Tuning a minibinder against a Paenibacillus DSBA-like thioredoxin domain-containing protein

Target sequence, possibly one domain of the protein: MRIDVWSDFGCPFCIIGKRKLENALGTFTMGDKVEVVYRSYQLDPHAQNRTLTVQQLAQEKGMTVENLKAKQVQVAEMIKREAGLDVSYDTASIANTFDGHRLVHFAAAAGKGAELTERLIRAYLAESMNIADHRVLVTIGREAGLIE

Starting binder, 88 residues: LFFFNDNGKPFKKVRVKNDKGNYLLEYELFVSKKSVKATTIYRKKGNKIIGKDVTFKLSDDEEELVDIVKKEMDELFKELLEVLKEAQ

The site combined a strand edge with neighbouring helices and loops. The binder's first strand paired backbone to backbone with target Arg2, Asp4 and Trp6. Its N-terminal loop reached target Leu43, Lys61, Gln72 and Val75, while its helix lay across target Phe13, Lys20, Phe28 and Met78. All structures and outcomes here are computed predictions, untested by experiment. Each trial made two mutations in the best binder so far, called the reference, so their individual effects could only be inferred.

In trial 1, with p.Phe2Leu and p.Lys12Tyr, the binder was predicted to grip more tightly than the starting design. Binder loop residue 2 moved from target Leu43 to Lys61. On the first strand, Lys12 had touched only target Cys14, whereas tyrosine also reached Val5, Ser7 and Gly17. Its broad ring plausibly covered these small residues better than a flexible, charged chain. Both mutations were carried forward into the new reference.

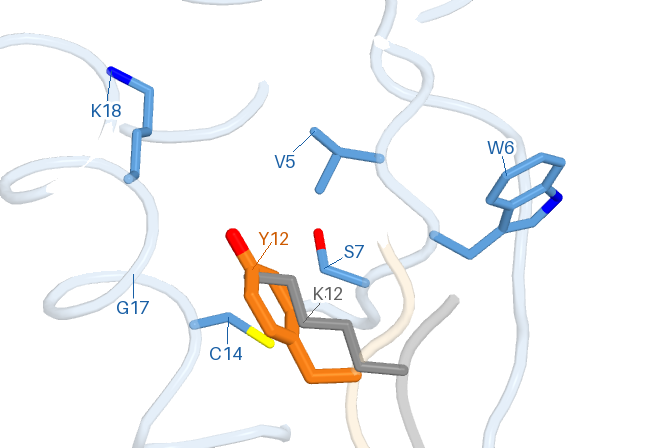
The p.Lys12Tyr site, with the old side chain gray, the new one orange, and target residues including Val5, Ser7, Cys14 and Gly17 blue. Only one of the repeated predictions is pictured each time, with dashes for its possible hydrogen bonds; some don't hold up in repeat predictions, and the text doesn't count them.

Trial 2, p.Leu1Met with p.Glu72Pro, was predicted to be detrimental to binding. Binder Leu1 had nestled against target Gln72, Val75, Val87 and Tyr89, with backbone hydrogen bonds to Gln72 and Thr91. Methionine kept only Tyr89 of these, turning toward target Pro12 and Leu125. Binder Pro72 lost the glutamate's contacts with target Lys20 and Ala24 and, lacking an amide hydrogen, may have disturbed the helix.

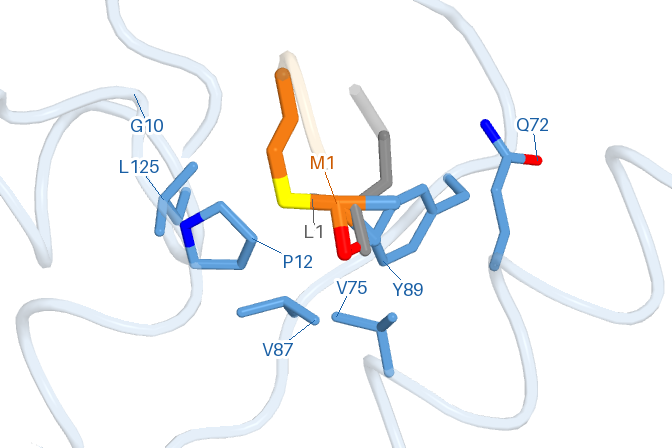
The p.Leu1Met site with target Pro12, Gln72, Tyr89 and Leu125.

Under p.Leu1Tyr and p.Glu72Asn in trial 3, predicted affinity moved downward. Binder Asn72 still engaged target Lys20, but Tyr1 gave up the leucine's contacts and merely grazed target Lys61. Binder Phe4 also left target Lys61 and Met63. The tyrosine ring may have been too bulky for the leucine's place.

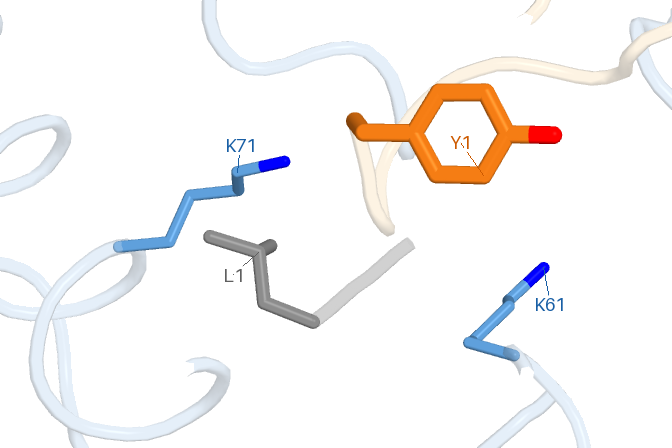
The p.Leu1Tyr site with target Lys61 and Lys71, the old binder overlaid on the new pose.

Once p.Leu2Pro and p.Val31Ala were made in trial 4, the binder was expected to grip about as tightly as the reference, which was retained. Pro2 only brushed target Leu43 and Lys61, and Ala31, on the second strand, no longer reached target Phe13. The binder shifted, losing Leu1 contacts while its Lys70 met target Met78 and Glu82, perhaps in compensation.

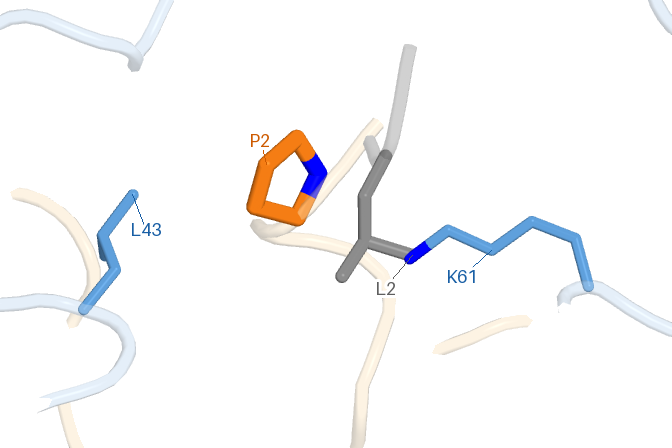
The p.Leu2Pro site with target Leu43 and Lys61, the old binder overlaid on the new pose.

In trial 5, p.Pro10Met with p.Glu86Arg was predicted to harm binding. The backbone of binder Pro10 had hydrogen-bonded to target Tyr41; methionine instead lay against target Cys11, Pro12 and Phe13. In the helix, Arg86 lost the glutamate's faint contact with target Lys71. The binder moved and Leu1 contacts disappeared, suggesting that proline's rigidity had helped position the loop.

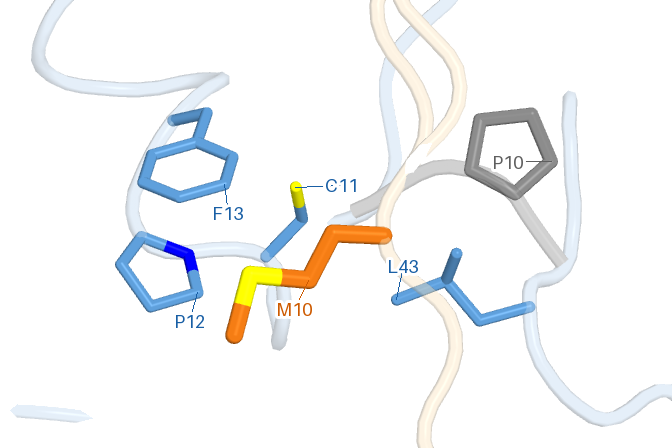
The p.Pro10Met site with target Cys11, Pro12 and Phe13, the old binder overlaid on the new pose.

Under p.Asp19Tyr and p.Ile68Trp in trial 6, computed affinity fell. Binder Asp19, in a loop, had hydrogen-bonded to the backbone of target Met1, and helical Ile68 had rested on target Ala24 and Phe28. Neither aromatic replacement found a lasting contact, and the binder repositioned, possibly because the rings did not fit.

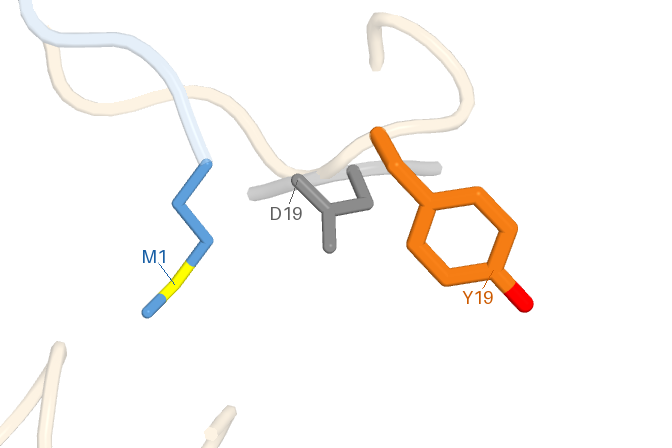
The p.Asp19Tyr site with target Met1.

With p.Leu1Lys and p.Phe4Leu in trial 7, the modelled grip was looser than the reference's. Binder Lys1 abandoned the leucine's site for target Tyr124, and residue 4 exchanged target Lys61 and Met63 for Cys11 and Leu43. A charged side chain probably suited the largely nonpolar site poorly, although either mutation could have rearranged the loop.

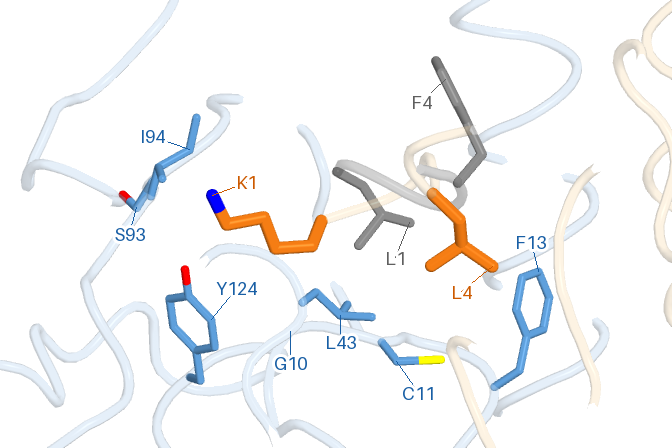
The p.Leu1Lys and p.Phe4Leu sites with target Cys11, Leu43 and Tyr124, the old binder overlaid on the new pose.

Trial 8, p.Leu1Gln with p.Leu65Met, was predicted to weaken binding. In the binder helix, Met65 kept the contacts with target Met1, Phe28 and Val34 and added Ile3 and Leu25. Polar Gln1, however, moved to target Tyr124 and Leu125, and binder Phe3 lost target Val75. The disturbed loop may have outweighed the extra helix packing.

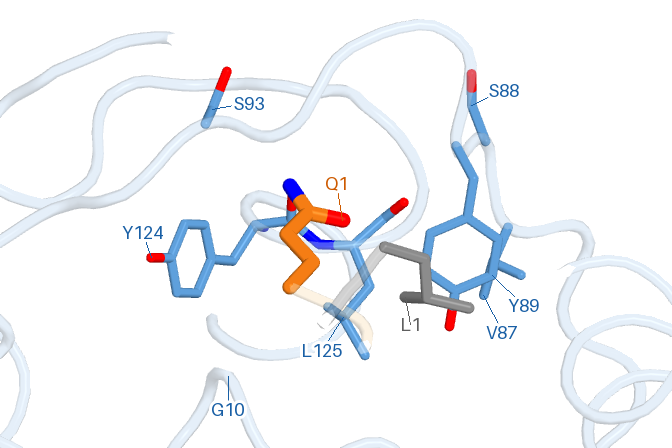
The p.Leu1Gln site with target Tyr89, Tyr124 and Leu125.

Under p.Leu1Met and p.Val83Ala in trial 9, predicted affinity dropped. Binder Met1 again lacked the leucine's hydrogen bonds and its contact with target Val75. Helical Ala83 made a backbone hydrogen bond to target Gln74 but surrendered the valine's packing against Gln74, Val75 and Met78. Either loss could have mattered.

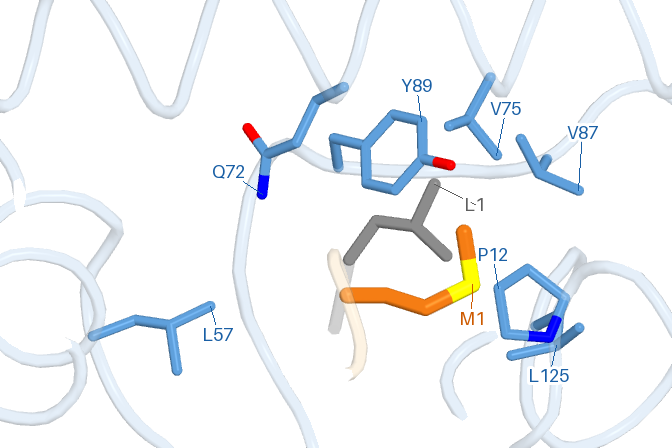
The p.Leu1Met site with target Pro12, Val87, Tyr89 and Leu125.

Once p.Val69Lys and p.Leu84Ala were made in trial 10, the binder was expected to grip far more loosely. Its residue 69 went from skimming target Ile3 and Leu21 to touching Phe13, and its residue 84 from target Lys71 to Met1 and Phe28. Binder Leu1 also lost contacts. Adding a charge and removing nonpolar bulk may have upset the seating of the helix.

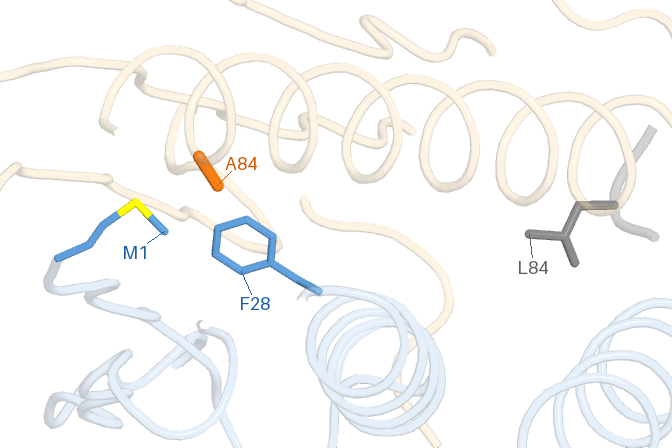
The p.Leu84Ala site with target Met1 and Phe28, the old binder overlaid on the new pose.

In trial 11, p.Tyr12Gln with p.Glu72Asp was modelled as detrimental to binding. Binder Gln12 retained target Val5 and Cys14 but lost Ser7 and Gly17, while the shorter Asp72 retained target Lys20 but lost Ala24. This was consistent with a benefit from the tyrosine ring, without isolating it.

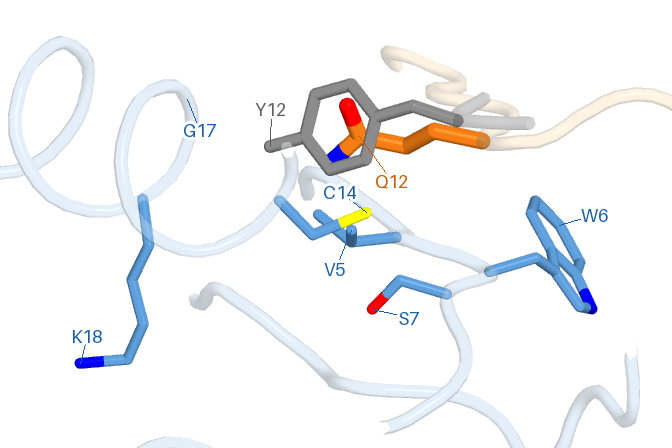
The p.Tyr12Gln site with target Val5, Ser7, Cys14 and Gly17.

Under p.Phe3Leu and p.Asn5Asp in trial 12, computed affinity declined. Binder Phe3 had sat among target Phe13, Leu68, Lys71, Gln72 and Val75; leucine touched only Pro12, and the binder shifted. Asp5 lost the asparagine's slight contact with target Leu43. Leucine, though nonpolar, probably could not fill the space the ring had occupied.

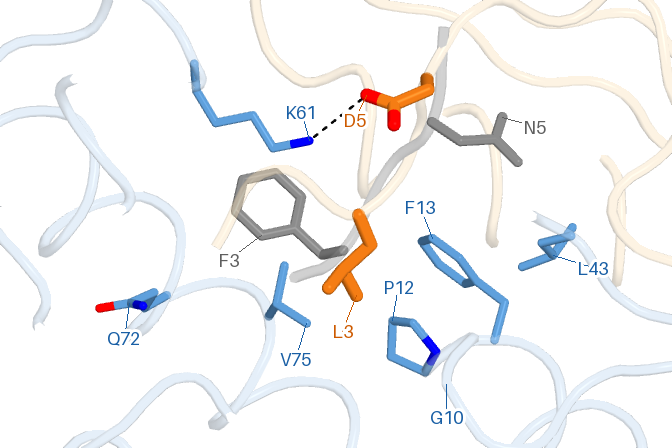
The p.Phe3Leu and p.Asn5Asp sites with target Pro12, Phe13, Leu43 and Val75.

With p.Glu63Thr and p.Lys70Asn in trial 13, the binder was predicted to grip more tightly than the reference. Neither helix position had previously held a stable contact. Now Thr63 touched target Gln74, and Asn70 lay against target Met78 and hydrogen-bonded to Lys20, which a lysine would tend to repel. Binder Leu65 met target Phe13, and binder Leu84 lay by target Met1 and Phe28, suggesting a substantially reoriented helix. This design became the reference.

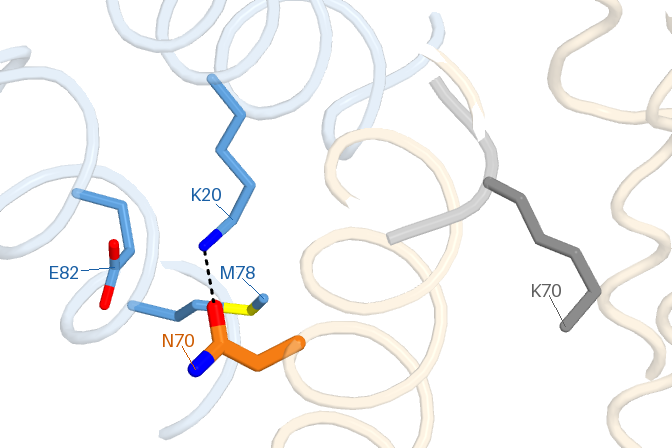
The p.Lys70Asn site with target Lys20, Met78 and Glu82, the old binder overlaid on the new pose.

Trial 14, p.Phe11Ile with p.Asn18Asp, was predicted to impair binding. On the binder's first strand, Ile11 kept target Cys11, Phe13 and Leu43, while loop residue 18 lost only a glancing contact with target Met1. These local changes explained little, but the whole binder shifted, breaking its backbone hydrogen bonds to target Asn67 and Lys71.

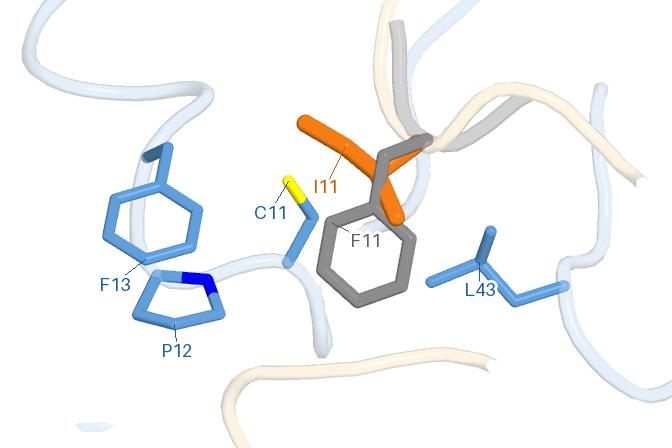
The p.Phe11Ile site with target Cys11, Phe13 and Leu43.

Under p.Phe4Gln and p.Val66Tyr in trial 15, modelled affinity moved downward. In the binder helix, Tyr66 kept target Val75 and Met78 and traded Gln74 for Phe13. Binder Gln4 let go of target Lys61 and Met63, and binder Leu1 lost Gln72 and Val75. The phenylalanine may have steadied the loop by lying along those long lysine and methionine chains.

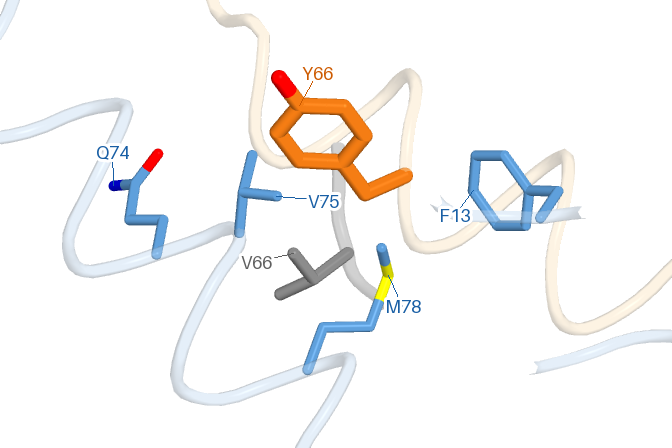
The p.Val66Tyr site with target Phe13, Gln74, Val75 and Met78.

Once p.Leu1Ile and p.Leu84Asp were made in trial 16, the predicted grip was far looser. Binder Ile1 kept only target Tyr89, Asp84 lost target Met1 and Phe28, and the binder changed position. Burying a carboxylate against such nonpolar residues is costly, which plausibly released that end of the helix.

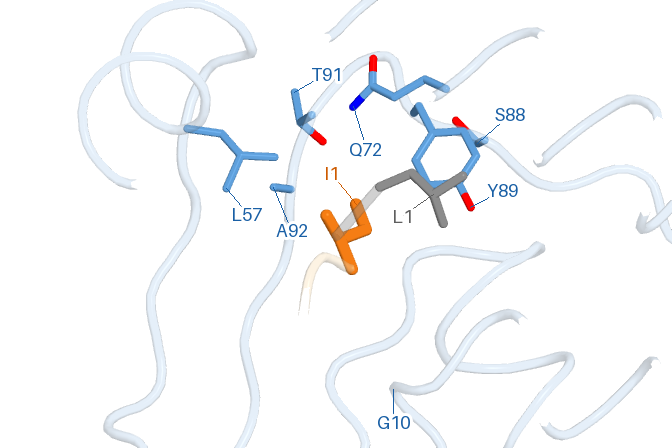
The p.Leu1Ile site with target Gln72, Tyr89 and Thr91.

In trial 17, p.Lys17Phe with p.Phe77Leu was predicted to be about neutral for binding, and the reference stood. Binder Phe17 preserved the backbone pairing with target Arg2 while removing a nearby like charge. Helical Leu77 kept target Lys20 and Leu21 and swapped Gly17 for Ala24. Either both mutations were tolerated or their effects cancelled.

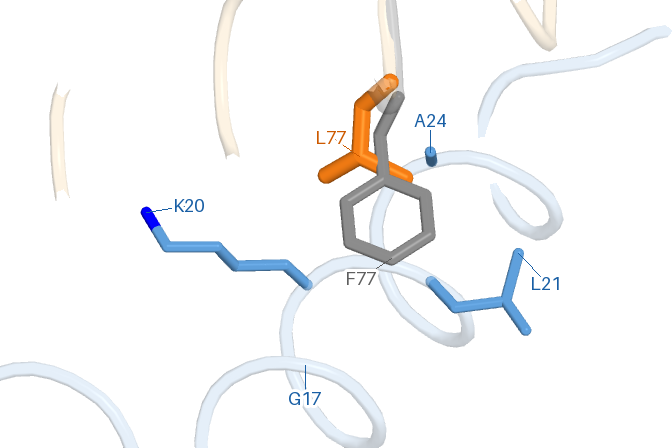
The p.Phe77Leu site with target Gly17, Lys20, Leu21 and Ala24.

Under p.Val66Ile and p.Ala87Met in trial 18, expected affinity decreased. Binder Ile66 lost the valine's contacts with target Gln74, Val75 and Met78, and binder residue 87 moved from target Met1 to Lys71 as the pose changed. Extra bulk near either end of the helix may have favored a different placement.

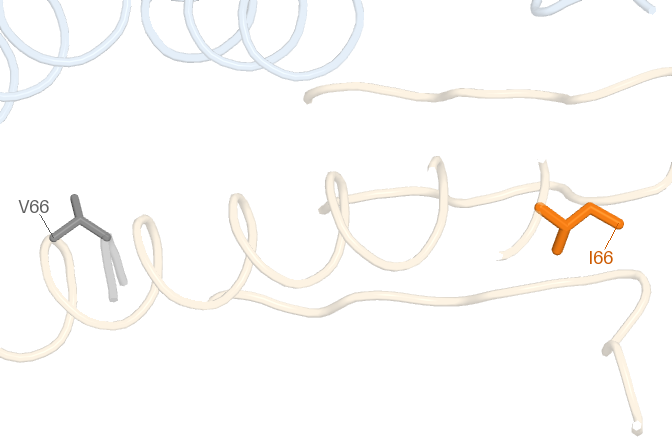
The p.Val66Ile site, the old binder overlaid on the new pose, with no target residue near enough to draw.

With p.Phe3Lys and p.Lys9Val in trial 19, the binder was predicted to hold on more loosely. Its Lys3 kept none of the ring's contacts. Binder Lys9 had touched target Tyr41 and Leu43 and hydrogen-bonded to the Gln42 backbone, whereas valine scarcely reached Tyr41. The loop had probably lost both an aromatic anchor and a long polar tether.

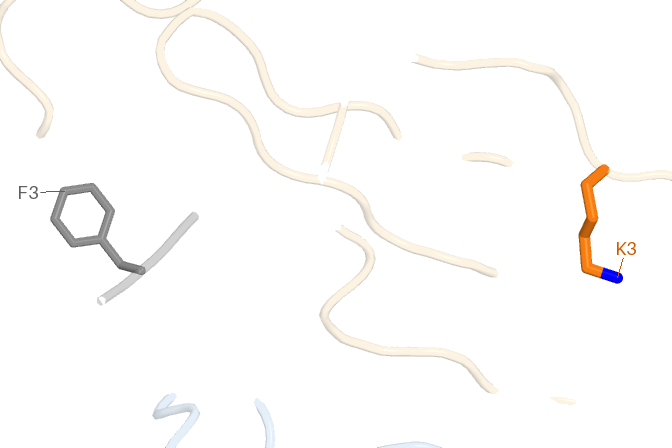
The p.Phe3Lys site, the old binder overlaid on the new pose, with no target residue near enough to draw.

The best design overall came from trial 13 and carried p.Phe2Leu, p.Lys12Tyr, p.Glu63Thr and p.Lys70Asn. It was predicted to bind better than the start, with a confidently modelled interface.

Final binder: LLFFNDNGKPFYKVRVKNDKGNYLLEYELFVSKKSVKATTIYRKKGNKIIGKDVTFKLSDDETELVDIVNKEMDELFKELLEVLKEAQ

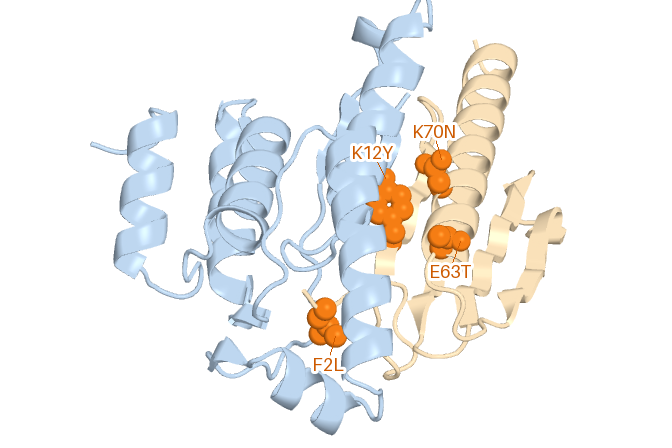
The final complex, with the target pale blue, the binder pale orange and side chains that differ from the start as orange spheres.

Against this target, the predictions favored a closely fitted, nonpolar N-terminal loop: binder Leu1 against target Gln72, Val75 and Tyr89, an aromatic Phe3 between target Phe13 and the helix bearing Leu68 and Val75, and Phe4 along target Lys61 and Met63. Binder Lys9 and Pro10 led into a strand that paired with the target's edge and presented the rings of Phe11 and Tyr12 beside target Cys11 and Cys14. Along the binder helix, the favored residues were uncharged Thr63 by target Gln74, compact Val66 by Val75 and Met78, hydrogen-bonding Asn70 by Lys20, and nonpolar Leu84 by Met1 and Phe28.

Binder positions 2, 17, 31 and 77 appeared more forgiving. Bearing in mind that every mutation came with a partner, the predictions argued against replacing Leu1, even with another nonpolar residue, and against removing the rings at binder positions 3, 4, 11 and 12. They also disfavored shrinking or charging Leu84, which was mutated in both of the largest predicted losses.